# Mutating an antibody Fv against a lipoyl-binding domain

The target is a lipoyl-binding domain-containing protein from Dellaglioa.

Target sequence: MKFNEISQLLDKIATMPFSHVEIKDGDIEIVVDQGQKNEEIVASTTEQSNVDEAIFVVKSPLVGLIHFDQSGAVGTQIIKKQVIAQIESMKLYNDIQSPVTGTVLEQLVDDGELVEFDQELFKIRIDG

Starting Fv, numbered sequentially along each chain: VH: QVQLVQSGAEVKKPGASVKVSCKASGYDFNNSNIHWVRQAPGQGLEWIGKIIVIIIETHFNQKFEDRATLTVDRSTSTVYMELSSLRSEDTAVYYCAKSKAQRLLYWGQGTTVTVSS VL: DIQMTQSPSSLSASVGDRVTITCRTSGNIGLNFAWYQQKPGKAPKLLIYNAYSLQDAVPSRFSGSGSGTDYTLTISSLQPEDFATYYCQHNYQLPWTFGGGTKVEIK

A model of the two together, with the target as the first chain:
Amino acid sequence: MKFNEISQLLDKIATMPFSHVEIKDGDIEIVVDQGQKNEEIVASTTEQSNVDEAIFVVKSPLVGLIHFDQSGAVGTQIIKKQVIAQIESMKLYNDIQSPVTGTVLEQLVDDGELVEFDQELFKIRIDG
Amino acid sequence: QVQLVQSGAEVKKPGASVKVSCKASGYDFNNSNIHWVRQAPGQGLEWIGKIIVIIIETHFNQKFEDRATLTVDRSTSTVYMELSSLRSEDTAVYYCAKSKAQRLLYWGQGTTVTVSS
Amino acid sequence: DIQMTQSPSSLSASVGDRVTITCRTSGNIGLNFAWYQQKPGKAPKLLIYNAYSLQDAVPSRFSGSGSGTDYTLTISSLQPEDFATYYCQHNYQLPWTFGGGTKVEIK
Repeated sequence: MKFNEISQLLDKIATMPFSHVEIKDGDIEIVVDQGQKNEEIVASTTEQSNVDEAIFVVKSPLVGLIHFDQSGAVGTQIIKKQVIAQIESMKLYNDIQSPVTGTVLEQLVDDGELVEFDQELFKIRIDG
Repeated sequence: QVQLVQSGAEVKKPGASVKVSCKASGYDFNNSNIHWVRQAPGQGLEWIGKIIVIIIETHFNQKFEDRATLTVDRSTSTVYMELSSLRSEDTAVYYCAKSKAQRLLYWGQGTTVTVSS
Repeated sequence: DIQMTQSPSSLSASVGDRVTITCRTSGNIGLNFAWYQQKPGKAPKLLIYNAYSLQDAVPSRFSGSGSGTDYTLTISSLQPEDFATYYCQHNYQLPWTFGGGTKVEIK
């Protein structure tokens, strides 16, 4: 796969409604995390019948060691795109941004825990 | 089943050191945080510090930072807490505890350390 | 460091009574707050985490409330097995600290 084909693919992914995309082509693996794209997953960890509260579950986009800071602490008011944690993978730090404005209700893992792909990390109450 | 089993009671003189073990079982030991908490007779609970086992990173209450050491033996799934320069005020029950989601959920049975002349 | 002030230090109550224990913090810790029960000669046992959430296998007569700097543990109908000392604890920042404890005695 040539560089210009990769660039066109990334441009296409940017227009798509997915928050996490993985592509393999032989020995090449492309992982794209579009923190604002489409993905507020409200239903699986909330009672959608409860109109008083909407909860977004933030999941890990990769395997790695999670690092928290105070901006991700339980009870913290956070804004969309705010960094609430980092995942360290292969000595590289990958920011976890909140996809919503709201309040952190739960941290589901420990600081320094090895987390898996798609592991639940936070529950965030969405502010109106 | 997560279990934490601690070493037995110790009697020490002032100025000595004590090393308490905490053997873990029933989970992936390397992916865990182990905390140490003590309780002096008739007193409340006092957090000493923690170790993030996978990277062997330690954090201490400033009160103990100069005297406490946390180490790991991965082959035996055991964490050790060593407290040096003991004083009579260090007489306490010492607990290890495994956190889960930043909660002290699993506790060892406690180790009584008595410091007396 | 964040100080945890528990009250009362002790209380006596009858089986069936509603018991309330309070904990005040020296700084805002949001929901980074827990309650533990400790019986004589035993390790502490987690009851409530994130200020409100009941730990598995803990009876529903236990409940937690509060946020910010003021927190409450309530036992809606005291049982004989609830004779214990209760500790509040924050996990907002290091070092983690505990309250001084509340001893609950059954009349």

All structures and mutation effects here come from computation, not from experiment.

## Design 1: heavy S99T / light G30Y

Q: What happens with an extra methyl group in CDR-H3 and a tyrosine in CDR-L1?

A: The pair is expected to make little difference, so the parent stays. Heavy T99 keeps serine's hydroxyl and its hydrogen bond to target D110. Light Y30 rests against target G75, but light L31 loses contact with target V74, and light Y92 loses its backbone hydrogen bond to target Q70. Gains and losses may cancel.

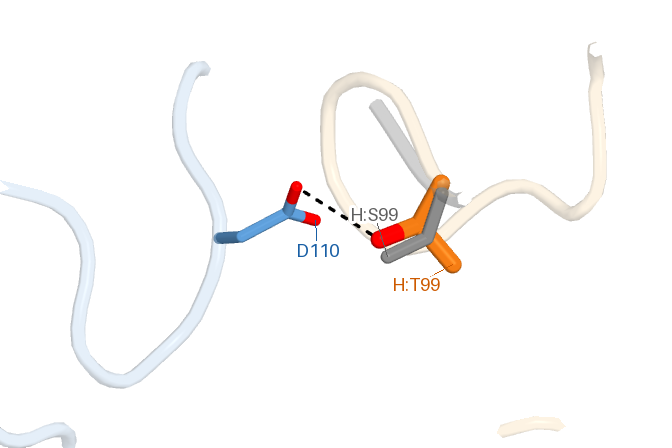
Heavy S99T beside target D110, with the old side chain gray, the new one orange and the target blue. Only one of the repeated predictions is pictured each time, with dashes for its possible hydrogen bonds; the text follows the consensus of the predictions, so the two can differ.

## Design 2: heavy I52T / light N32D

Q: How do threonine in CDR-H2 and aspartate in CDR-L1 fare?

A: They are expected to hurt badly. In the parent, heavy I52 lies against target G112, while light N32 touches target V74 and hydrogen-bonds to its backbone. The mutant cannot be placed reliably. Threonine offers less nonpolar surface, and aspartate lacks asparagine's hydrogen-bond donor, so either could be responsible.

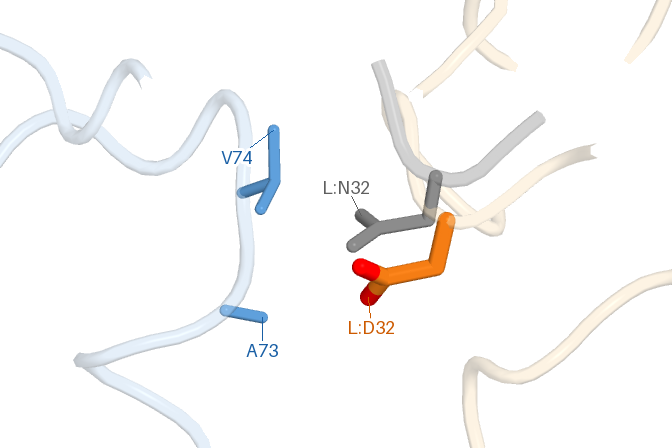
Light N32D with target A73 and V74.

## Design 3: heavy S99A / light G30D

Q: What follows from removing a CDR-H3 hydroxyl and adding a CDR-L1 acid?

A: This is expected to hurt greatly, and no dependable binding arrangement emerges. Alanine cannot make heavy S99's hydrogen bond to target D110. Light G30 only grazes target V74, but aspartate there may be repelled by this generally acidic target.

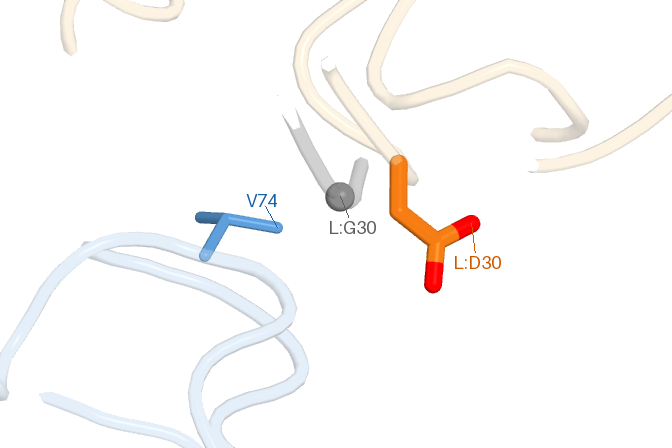
Light G30D near target V74.

## Design 4: heavy N31L / light N32H

Q: Can leucine and histidine replace asparagines in CDR-H1 and CDR-L1?

A: Together they are expected to hurt severely. Both asparagines hydrogen-bond to the target backbone, heavy N31 at L114 and light N32 at V74. Leucine has no polar side-chain atoms, and histidine positions its own differently. Both bonds may be lost, though the modelled complex is too uncertain to tell.

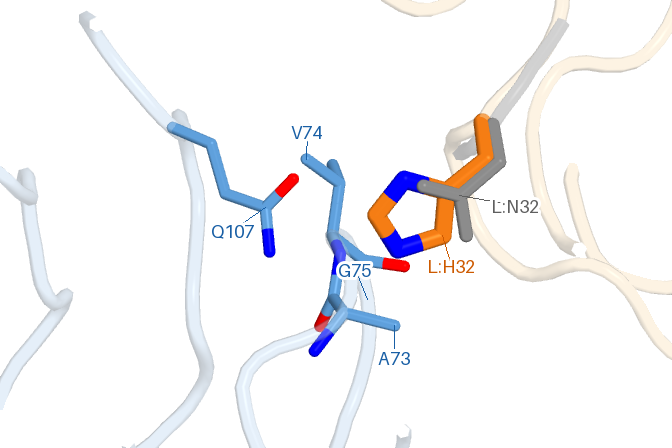
Light N32H laid onto the parent's pose, with target A73, V74, G75 and Q107.

## Design 5: heavy S99R / light Q93R

Q: What does an arginine in each CDR3 do?

A: The two are expected to hurt a great deal, leaving no trustworthy model of the complex. Although arginine complements target D110 in charge, it may be too long for the spot heavy S99 occupies. Light Q93 only brushes target Q70, and its share of the result is unknown.

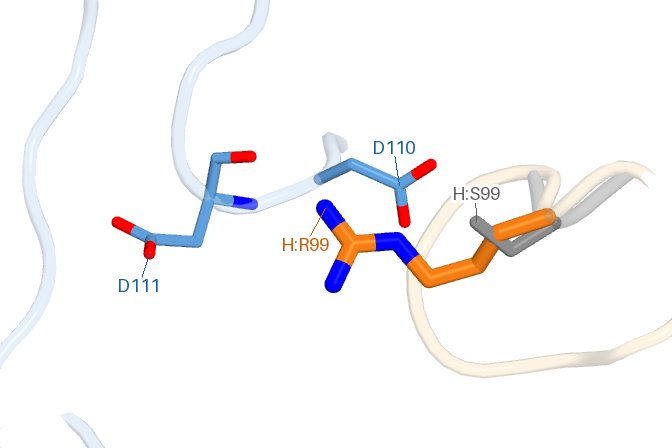
Heavy S99R overlaid on the parent's pose, with target D110 and D111.

## Design 6: light I29L/N32K

Q: How does CDR-L1 respond to leucine and lysine?

A: These mutations are expected to hurt sharply. Light I29 hardly reaches target V74, whereas light N32 bonds to its backbone, making lysine the likelier cause. A long, flexible side chain may not reproduce a short amide's bond, but there is no reliable pose to check.

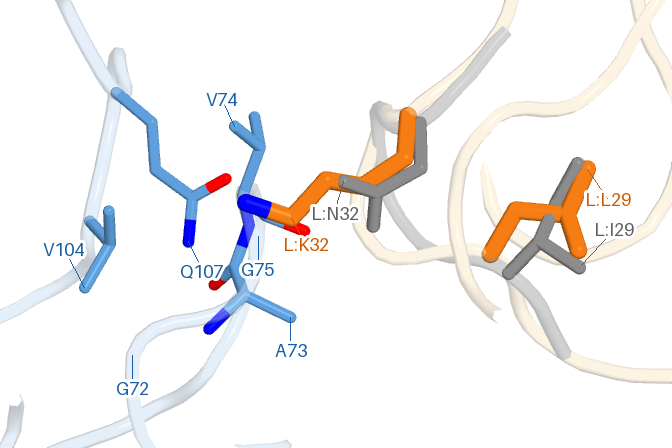
Light I29L/N32K superimposed on the parent's pose, with target G72, A73, V74, G75, V104 and Q107.

## Design 7: heavy N31Y / light Y92G

Q: What if CDR-H1 gains a tyrosine while CDR-L3 gives one up?

A: The exchange is expected to hurt heavily, and the Fv's placement becomes uncertain. Glycine removes the light Y92 side chain, which lies against target Q70 and A73 and hydrogen-bonds to Q70. A bulky ring at heavy 31 may also disrupt the bond to the target L114 backbone.

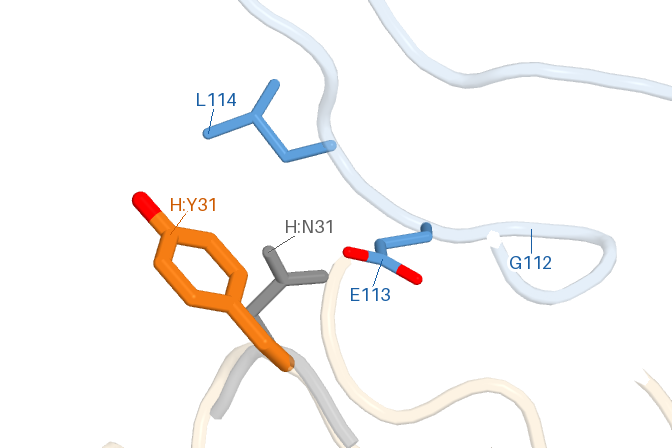
Heavy N31Y with target G112, E113 and L114.

## Design 8: heavy K100H / light G30N

Q: What comes of histidine in CDR-H3 and asparagine in CDR-L1?

A: They are expected to help, and this design becomes the parent. Where glycine only skimmed target V74, light N30 sits against target G75 and hydrogen-bonds to its backbone. Light L31 gives up its contacts with both residues, and light Y92 loses its backbone bond to target Q70. Heavy H100, like the lysine, scarcely touches target D110. The new bond is a plausible source of the gain, though neither mutation is tested alone.

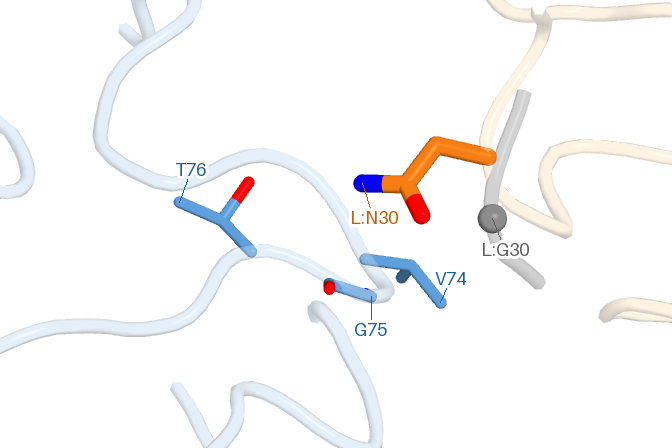
Light G30N with target V74, G75 and T76.

## Design 9: heavy H100K/A101L

Q: What is the effect of restoring lysine in CDR-H3 and enlarging its neighbor?

A: Doing so is expected to hurt badly, with no convincing pose. Heavy A101 nestles against target L108 while its backbone hydrogen-bonds to target D110. Since lysine was tolerated at heavy 100 in the starting design, suspicion falls on leucine, whose bulk may push that backbone away.

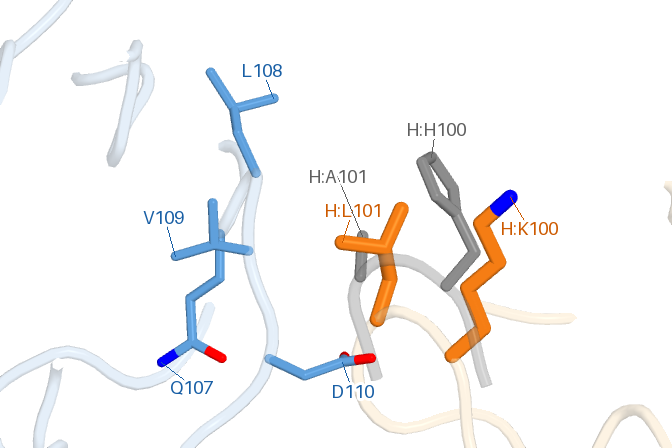
Heavy H100K/A101L with target Q107, L108, V109 and D110.

## Design 10: heavy I52Q/S99H

Q: How do glutamine in CDR-H2 and histidine in CDR-H3 compare with the parent's residues?

A: They are expected to hurt greatly. Glutamine puts a polar group where isoleucine covers target G112, and histidine may crowd the site where serine bonds to target D110. Without a dependable pose, both explanations remain inferences.

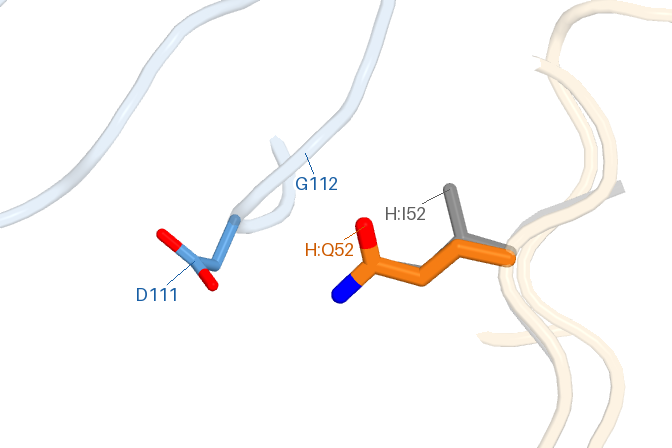
Heavy I52Q with target D111 and G112.

## Design 11: heavy H100Q / light N32Y

Q: What about an amide in CDR-H3 and an aromatic ring in CDR-L1?

A: This combination is expected to hurt severely, and its binding geometry is unresolved. Heavy H100 has little direct contact to lose, but light N32 supplies the bond to the target V74 backbone. Tyrosine is probably too large to make it from the same position.

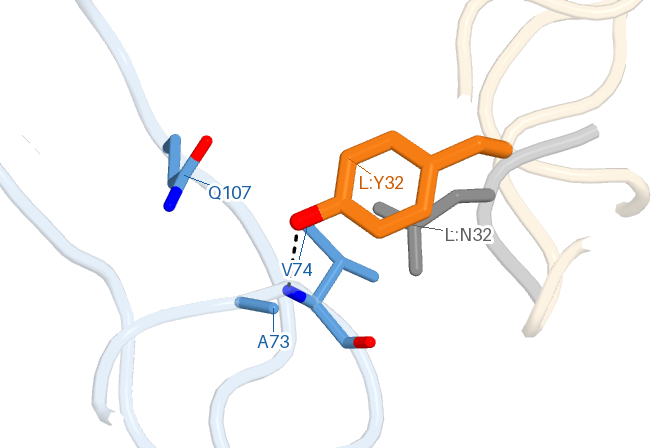
Light N32Y with target A73, V74 and Q107.

## Design 12: heavy I55S / light F33L

Q: What do smaller side chains in CDR-H2 and CDR-L1 bring?

A: The pair is expected to help and is carried forward in the new parent. Heavy I55 only grazed target L65, and serine makes no lasting target contact. Neither does phenylalanine or leucine at light 33. Elsewhere, heavy N33 now presses against target D110. The loops may settle differently, but the mutated residues' own contacts do not explain the gain.

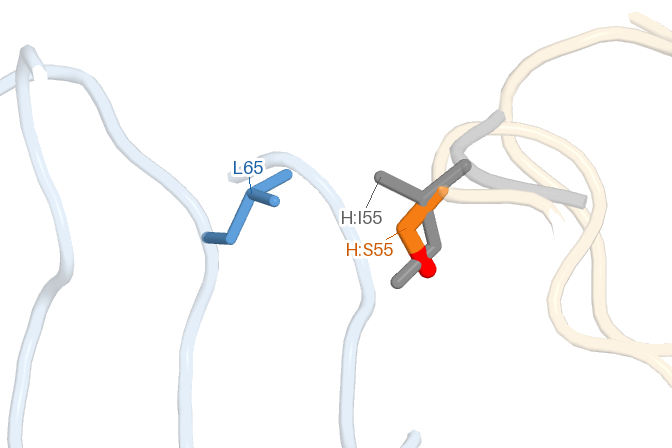
Heavy I55S near target L65.

## Design 13: light N30Y/Q93N

Q: How does tyrosine at light 30 fare alongside a shorter CDR-L3 amide?

A: Here the mutations are expected to hurt. Light Y30 merely brushes target V74 and G75, giving up asparagine's packing and hydrogen bond at G75. Light N93 loses a faint contact with target Q70. This fits design 1, where tyrosine replaced a glycine that had no such bond to lose.

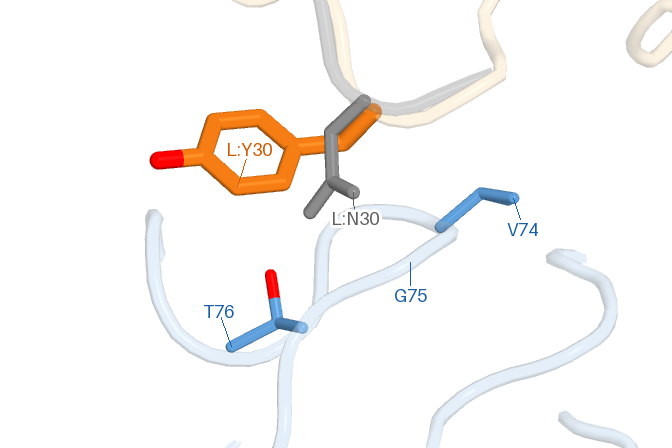
Light N30Y with target V74, G75 and T76.

## Design 14: light N50H/Y92D

Q: What results from histidine in CDR-L2 and aspartate in CDR-L3?

A: They are expected to hurt a great deal. Light H50 leans on target E106, which asparagine hardly reached, and heavy Q102 gains a hydrogen bond to the target V109 backbone. However, light D92 loses tyrosine's now marginal contact with target Q70, light N32 loses its bond to target V74, and heavy N33 no longer packs against target D110. These losses, perhaps with charge repulsion, seem to outweigh the gains.

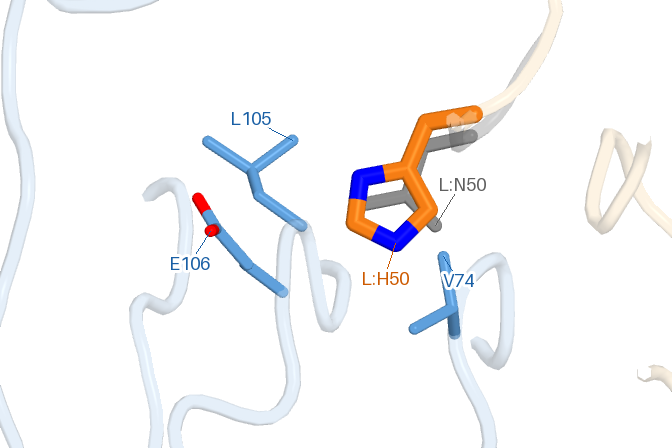
Light N50H with target V74, L105 and E106.

## Design 15: heavy I52D/S99D

Q: What happens with aspartate in both CDR-H2 and CDR-H3?

A: The two acids are expected to hurt sharply, and no credible pose results. Heavy D99 probably repels target D110, serine's former partner, while heavy D52 replaces the nonpolar surface against target G112 with a charge.

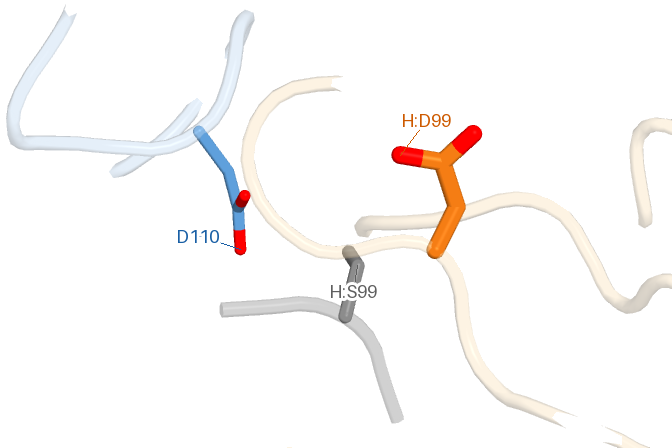
Heavy S99D beside target D110.

## Heavy I55S/K100H / light G30N/F33L

Design 12 is the best overall. Relative to the start, its mutations together are expected to help greatly, though the predicted interface is only moderately confident.

Final sequence: VH: QVQLVQSGAEVKKPGASVKVSCKASGYDFNNSNIHWVRQAPGQGLEWIGKIIVISIETHFNQKFEDRATLTVDRSTSTVYMELSSLRSEDTAVYYCAKSHAQRLLYWGQGTTVTVSS VL: DIQMTQSPSSLSASVGDRVTITCRTSGNINLNLAWYQQKPGKAPKLLIYNAYSLQDAVPSRFSGSGSGTDYTLTISSLQPEDFATYYCQHNYQLPWTFGGGTKVEIK

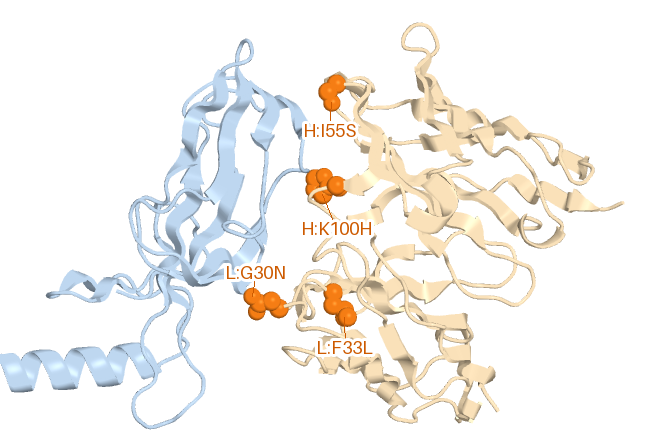
The final complex, with the target pale blue, the binder pale orange and the side chains that differ from the start as orange spheres.

## What this target wants

The predictions favor a heavy chain that follows target Q107 through L114. Target D110 is central, hydrogen-bonding to a small hydroxyl side chain at heavy 99 (serine or threonine) and to the backbones of heavy A101 and Q102. Compact heavy A101 also meets target L108, and heavy Q102 bonds to target Q107. Nonpolar heavy I52 covers target G112, while heavy I54 covers target L65 and L114.

They also favor short amides that reach the target backbone: heavy N31 at L114, heavy N33 at D111, light N30 at G75 and light N32 at V74.

Because the mutations come in pairs, individual blame is tentative. Still, the predictions argue against replacing light N32, heavy N31 or heavy I52, enlarging heavy A101, removing the hydroxyl at heavy 99, or adding acids against this acidic surface.